# Mutating a nanobody against a Comamonadaceae DUF3617 protein

The starting design is a 116-residue nanobody (VHH) that sits across strands and loops of a DUF3617 domain-containing protein from Comamonadaceae. All structures and binding outcomes here are computer predictions, not measurements.

Target: MRKLLFTACLLMAAPLLQAAGESAPANAPPLTGTWSWSLFGGSCTETWQYRSNRTVLSTSGQEVAEKTYEVAKLPDANGFYKLVETVVRQNDKKDCSGALLEGPGEQITRFIQFSPQRDKMLVCEKASLQACFGPVSKME

Starting binder: QLQLVESGGGLVQAGGSLRLSCTASGSKYGMGWFRQGPGKEREFVAYINSNGDGTYYADSVKGRFTISRDNAKNTLYLQMNSLKSEDTAVYYCAAIRHRTRIIDVWGKGTRVTVSS

In silico complex, binder last:
Amino acid sequence: MRKLLFTACLLMAAPLLQAAGESAPANAPPLTGTWSWSLFGGSCTETWQYRSNRTVLSTSGQEVAEKTYEVAKLPDANGFYKLVETVVRQNDKKDCSGALLEGPGEQITRFIQFSPQRDKMLVCEKASLQACFGPVSKME
Amino acid sequence: QLQLVESGGGLVQAGGSLRLSCTASGSKYGMGWFRQGPGKEREFVAYINSNGDGTYYADSVKGRFTISRDNAKNTLYLQMNSLKSEDTAVYYCAAIRHRTRIIDVWGKGTRVTVSS
């Protein structure tokens, strides 16, 4: 099985994403905020608004979903934070790929690396660079 | 395992047309065409969803390229008209899993060369 990123640039060999600490929490993943990326040459946009109360509002095309999330407080040895999202509610509209969520209770597991400037993240299916998309850019 | 086989590449003069095909063993995926020109990174060309009723195109190919699929034949097509030298590339088809936006399978590629 061969997988390639949608993005033109995979720079994961560059700066370390293992959370050079800011003050508090020094190694916490910098996930809170609104993130965006676009598919299909910019024709469809996806956003994720991660909130400090462990909720996330996601949009993709016409799809809008509210989810809860759990994210690892520390990265693994390769710099990945495990993120698990659970769907709470959705508007039953199609996402950018034309797909529907299965419904409340669906879990989505992701593995995330952050750029050194903490304004971009790479989102992966496993804690490896084999099956990733991004970089996803922070908007705030 | 899903396998993707591209065909239809070749040498064509600028202003000409070419039709690429991609044969797949399944039809439940959204499908895309990507290309990689000399010294360039692989770039998006076109996407069609699993039932064929939604398409997206890169700005550089809008109005010139048409993506389509025949799910009964498990075949994806890219009709390329008004070809330009900058369309010279290896063209890849790809199967995309919904929800993860991850390309699950790539084809081996078919070479298109546009000469002036």

Numbering runs sequentially along each chain, not by an antibody scheme. Binder Phe44, Tyr47 and Tyr56 gather around target Phe40. From the binder's CDR3 loop, Arg97, Arg99 and Arg101 pair with acidic target residues, while His98 and Ile102 rest against target loops. This design is the current lead until a mutant beats it.

## Arg99→Ala/Ile102→Pro

Binder Arg99 forms salt bridges with target Glu63 and Asp95, hydrogen-bonds to the backbone of Ala99 and Leu100, and touches Leu101. Binder Ile102 rests on target Glu125 and Ala131.

So here's the deal with this mutant: it is predicted to bind worse. No reliable pose emerges. Lost charge pairing or proline's backbone constraint could be responsible.

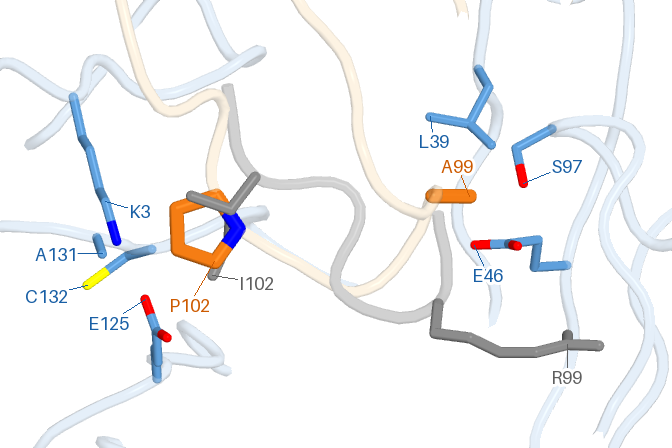
Arg99→Ala/Ile102→Pro laid onto the earlier pose near target Ser97, Glu125 and Ala131, with old side chains gray, new ones orange and target residues blue. The close-ups each come from a single predicted structure, whose polar contacts are dashed; the discussion ignores those that don't recur across predictions.

## Arg101→Val/Ile103→Pro

Binder Arg101 lies against target Trp37, Leu39 and Phe133, pairs with Glu46 and Asp95, and hydrogen-bonds to Ser60. Binder Ile103 has no stable target contact.

Predicted binding is diminished by this pair. The placement is uncertain, so contacts cannot explain it, though proline might distort CDR3.

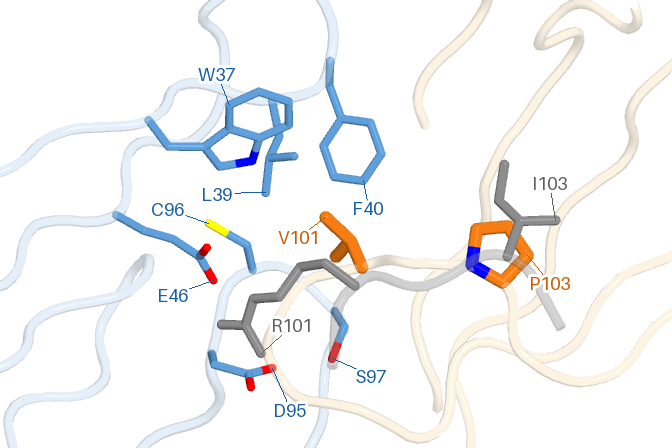
Arg101→Val/Ile103→Pro with target Trp37, Leu39, Glu46 and Asp95.

## Tyr56→Leu/Arg101→Trp

Binder Tyr56 covers target Phe40, Ser43 and Cys44, while binder Arg101 reaches target Trp37 and Glu46.

Introducing these mutations decreases predicted affinity, and the mutant does not dock convincingly. Leucine may miss the ring's packing, or tryptophan may fit poorly.

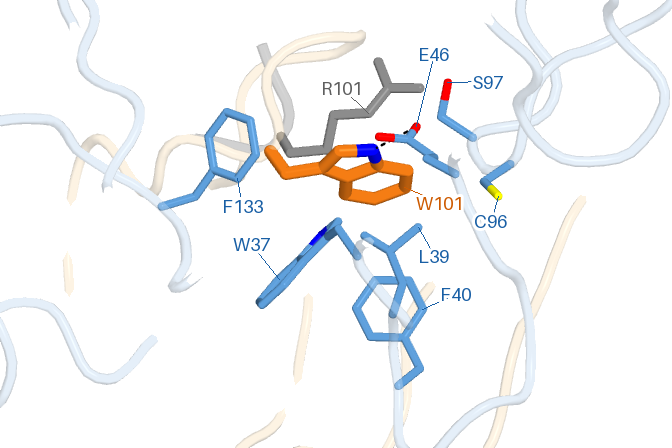
Arg101→Trp with target Trp37, Leu39 and Phe133.

## Thr100→Arg/Ile102→Gly

Binder Thr100 grazes target Phe133, and binder Ile102 meets target Glu125 and Ala131.

The verdict here is weaker predicted binding, with no dependable pose. Glycine removes a packing side chain and may loosen the loop, while arginine may be hard to accommodate.

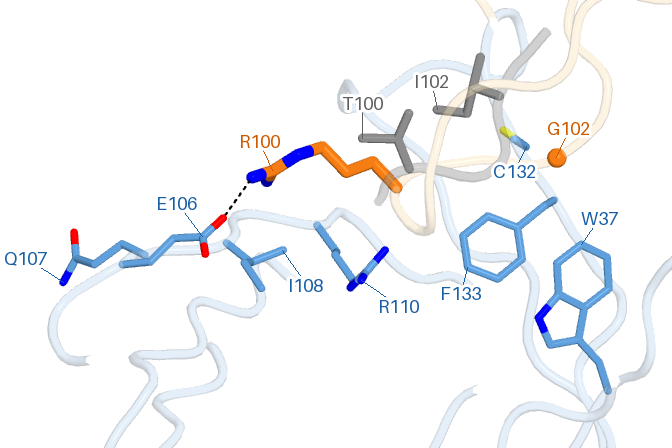
Thr100→Arg/Ile102→Gly with target Arg110, Cys132 and Phe133.

## Arg99→Ser/Ile102→Glu

Binder Arg99 pairs with target Glu63 and Asp95, and binder Ile102 lies beside target Glu125.

Modelled binding is reduced, and the geometry is unresolved. Removing a positive charge and adding a negative one plausibly suits this acidic surface poorly.

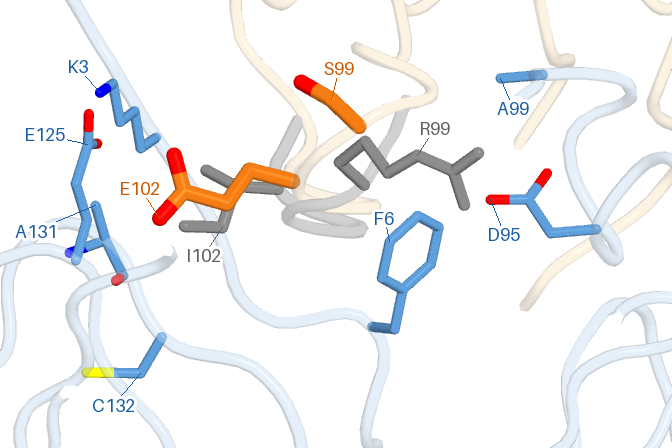
Arg99→Ser/Ile102→Glu laid onto the earlier pose near target Asp95, Glu125 and Ala131.

## Asp53→Glu

Binder Asp53 only brushes target Lys94. Glutamate keeps the charge and adds a methylene.

Introducing it lowers predicted affinity. There is no trustworthy pose to explain why such a conservative change costs anything.

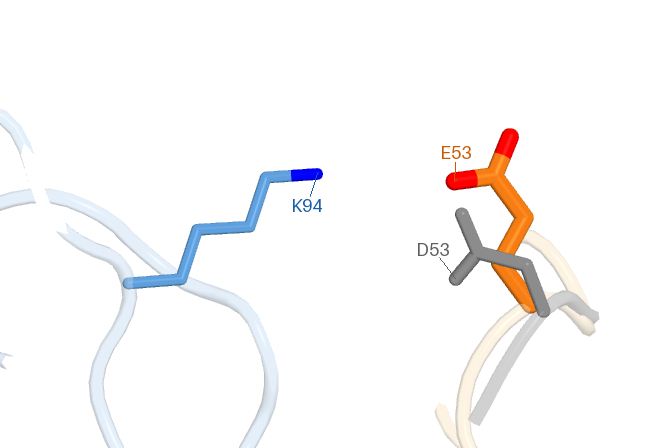
Asp53→Glu with target Lys94.

## Gly54→Val

Binder Gly54, in CDR2, makes no consistent contact with the target.

So here's the deal with valine: it is predicted to bind far better, and this mutant becomes the current lead. Val54 packs against target Gly98, whose backbone gains a hydrogen bond from binder Asn49. A target glycine leaves its backbone accessible, so valine probably fills open space there.

Meanwhile, binder Arg101 loses its bonds to target Ser60 and Asp95 and now sits near the like charge of target Arg110.

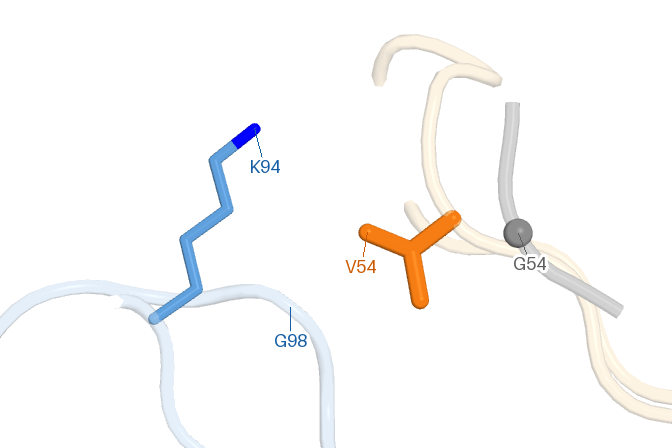
Gly54→Val with target Lys94 and Gly98.

## Tyr56→Ala/Ile102→Leu

Binder Tyr56 now covers target Phe40, Ser43, Cys44 and Cys96, and hydrogen-bonds to the Cys96 backbone. Binder Ile102 touches target Ala131 and Cys132.

Predicted binding is greatly diminished. Leu102 keeps isoleucine's partners, but Ala56 retains only target Phe40. Binder Asn49 also loses its hydrogen bond, and binder Arg99 its packing against target Asp95. The missing tyrosine is the likelier cause, although it is not tested alone.

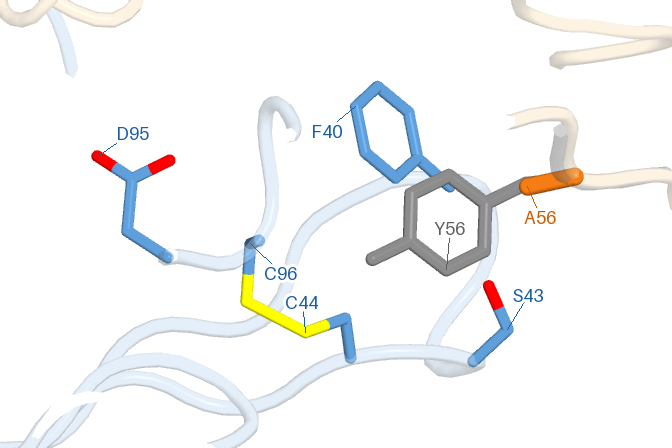
Tyr56→Ala with target Phe40, Ser43, Cys44 and Cys96.

## Asn51→Asp/His98→Pro

Binder Asn51 has no persistent partner, and binder His98 rests on target Ala99.

Introducing both mutations increases predicted affinity, so they join Val54 in the current lead. Asp51 lightly touches target Lys94, Pro98 skims target Ser97 and Ala99, and binder Asn49 gains packing against target Gly98. Attraction to the lysine or a stiffer loop could each contribute.

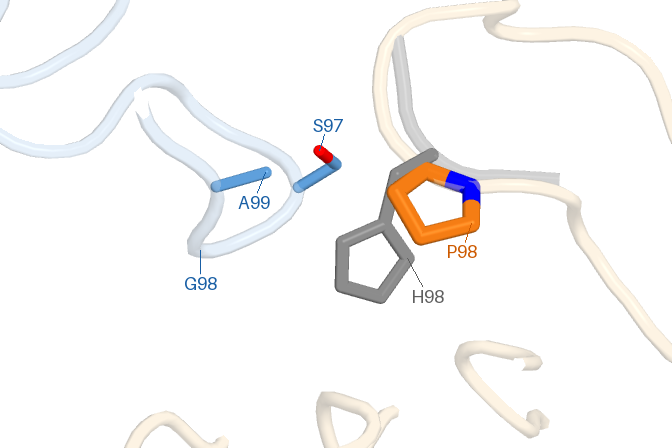
His98→Pro with target Ser97, Gly98 and Ala99.

## Tyr47→Lys/Arg101→Lys

Binder Tyr47 contacts target Phe40 and Ser97, hydrogen-bonding to the latter's backbone. Binder Arg101 lies on target Trp37, Leu39 and Phe133 and pairs with Glu46, close to Arg110.

This mutant comes out far worse in predicted binding, without a credible pose. Lysine is probably a poor substitute for a ring beside target Phe40, but the two effects cannot be separated.

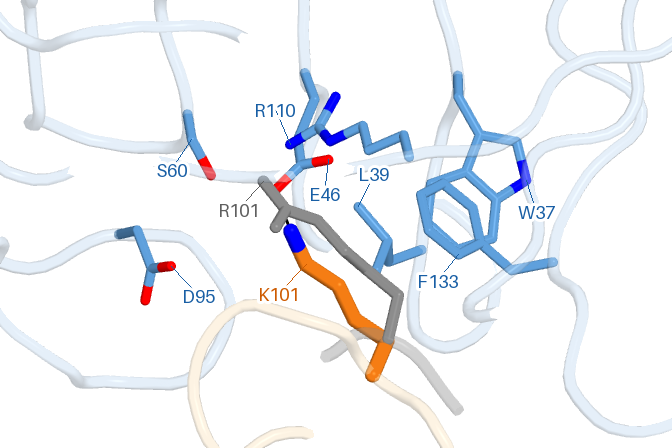
Arg101→Lys with target Trp37, Glu46 and Arg110.

## Asn49→Leu/Arg101→Leu

Binder Asn49 touches target Gly98 and hydrogen-bonds to its backbone, while binder Arg101 pairs with target Glu46.

Computed binding is sharply diminished. Leu49 only grazes target Cys96 through Gly98, and Leu101 packs against target Trp37, Leu39 and Glu46 without the salt bridge. Some new contacts form elsewhere, but binder Asp53 loses a salt bridge to target Lys94. Leucine's side chain cannot replace the Asn49 hydrogen bond, which may unsettle the fit.

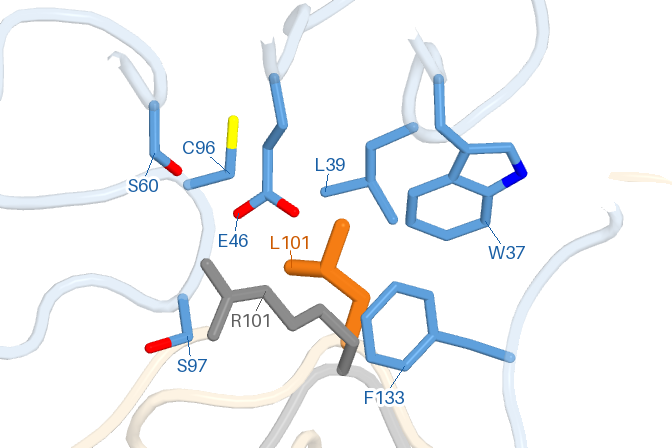
Arg101→Leu with target Trp37, Leu39 and Glu46.

## Arg99→Ala/Thr100→Arg

Binder Arg99 pairs with target Glu63 and Asp95 and lies along Ala99 through Leu101. Binder Thr100 brushes target Glu125 and Phe133.

Shifting the arginine along by one position greatly decreases predicted affinity. Binder Ala99 makes a backbone hydrogen bond to target Arg110, while binder Arg100 and Arg101 pair with target Glu125 and Asp95, respectively. Net charge is unchanged, which suggests that placement matters more.

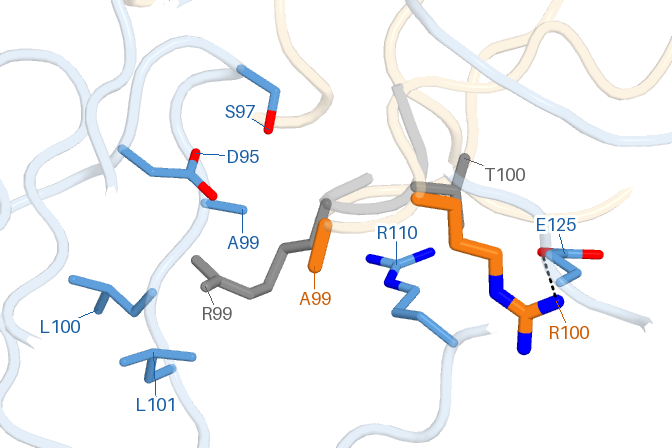
Arg99→Ala/Thr100→Arg with target Asp95, Arg110 and Glu125.

## Pro98→His/Arg101→Ser

Binder Pro98, which skims target Ser97 and Ala99, reverts to histidine. Binder Arg101 touches target Trp37, Leu39 and Phe133 and pairs with Glu46, near Arg110.

Here's the deal with this pair: it is predicted to bind better and becomes the current lead. His98 again rests on target Ala99, while Ser101 makes only glancing contacts. Binder Thr100 settles against target Phe133, although binder Arg99 loses some packing.

Relief of repulsion from target Arg110 may help. However, other neutral residues at binder position 101 appear in losing pairs, so serine's small size or the accompanying mutations may decide the result.

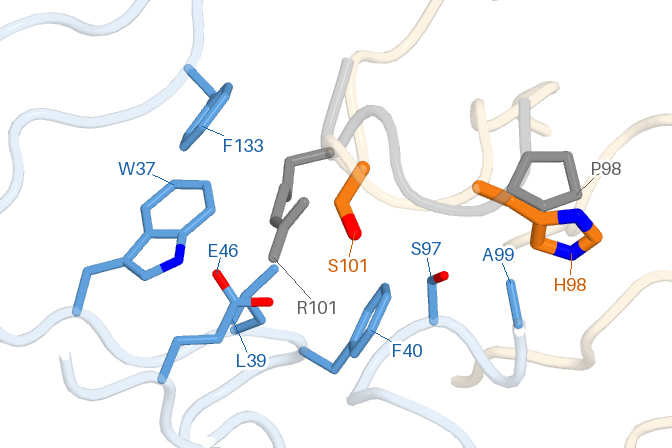
Pro98→His/Arg101→Ser with target Leu39, Phe40, Ser97 and Ala99.

## Tyr47→Gln/Thr100→Arg

Binder Tyr47 holds target Phe40 and Ser97, and binder Thr100 now sits against target Phe133.

Predicted binding is heavily reduced, and no clear pose forms. Losing the ring could be responsible, as could the bulk and charge of arginine.

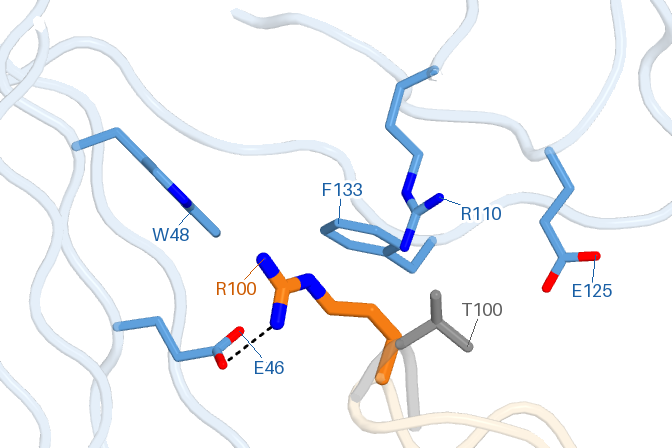
Thr100→Arg with target Arg110, Glu125 and Phe133.

## Tyr47→Asn/Tyr56→Val

Both binder tyrosines contact target Phe40, and they hydrogen-bond to the target backbone at Ser97 and Cys96, respectively.

Replacing them greatly decreases predicted affinity and leaves the docking uncertain. The shorter side chains probably cannot enclose Phe40 or reach that backbone.

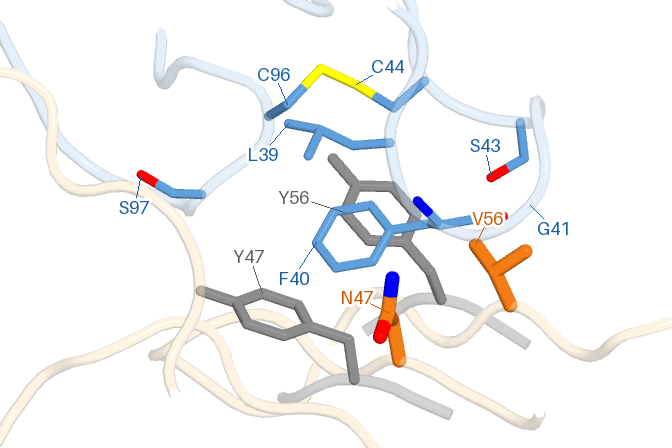
Tyr47→Asn/Tyr56→Val with target Phe40, Cys96 and Ser97.

## Arg99→Ala/Ile102→Pro in the current lead

Binder Arg99 still pairs with target Glu63 and Asp95, while binder Ile102 now spans target Glu125 and Ala131 through Phe133.

On this background, the mutant is predicted to bind far worse. Binder Ala99 contacts target Cys96 and Ser97 but cannot form salt bridges, and Pro102 misses target Phe133. Binder Asp51 also loses a salt bridge to target Lys94. New contacts, including a hydrogen bond from binder His98 to target Asp95, apparently do not compensate.

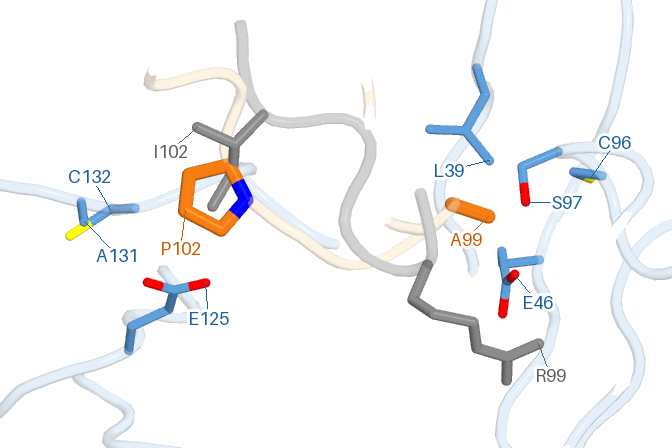
Arg99→Ala/Ile102→Pro with target Cys96, Ser97, Glu125 and Ala131.

## Asn51→Asp/Gly54→Val/Arg101→Ser together

The best design overall is the Pro98→His/Arg101→Ser mutant, which differs from the start at Asp51, Val54 and Ser101. It is predicted to bind far better than the start, with a confidently modelled interface.

Final binder: QLQLVESGGGLVQAGGSLRLSCTASGSKYGMGWFRQGPGKEREFVAYINSDGDVTYYADSVKGRFTISRDNAKNTLYLQMNSLKSEDTAVYYCAAIRHRTSIIDVWGKGTRVTVSS

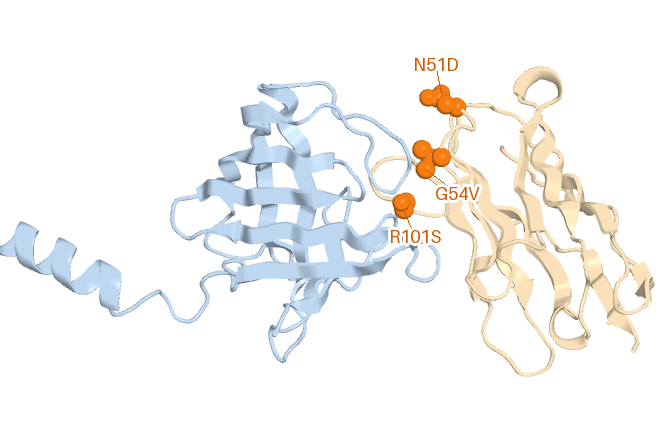
The whole complex, target pale blue and binder pale orange, with Asn51→Asp/Gly54→Val/Arg101→Ser as orange spheres.

## What this target wants from a binder

The predictions favor aromatic residues at binder positions 44, 47 and 56 around target Phe40, with tyrosines at 47 and 56 to bond to the target backbone. At target Gly98, they favor a hydrogen-bonding Asn49 and a compact, hydrophobic Val54 on the binder. That valine is the only gain isolated by a single mutation.

The favored charges are precisely placed: binder Asp51 and Asp53 at target Lys94, binder Arg97 at target Glu125, and binder Arg99 at target Glu63 and Asp95. Binder Thr100 and Ile102 supply uncharged packing around target Phe133, and a small serine serves at binder position 101 despite touching little.

The predictions disfavor glutamate at binder position 53. On the less direct evidence of paired mutations, they also argue against replacing Tyr47, Asn49, Tyr56 or Arg99, putting arginine at 100, or placing proline, glycine or an acid at 102.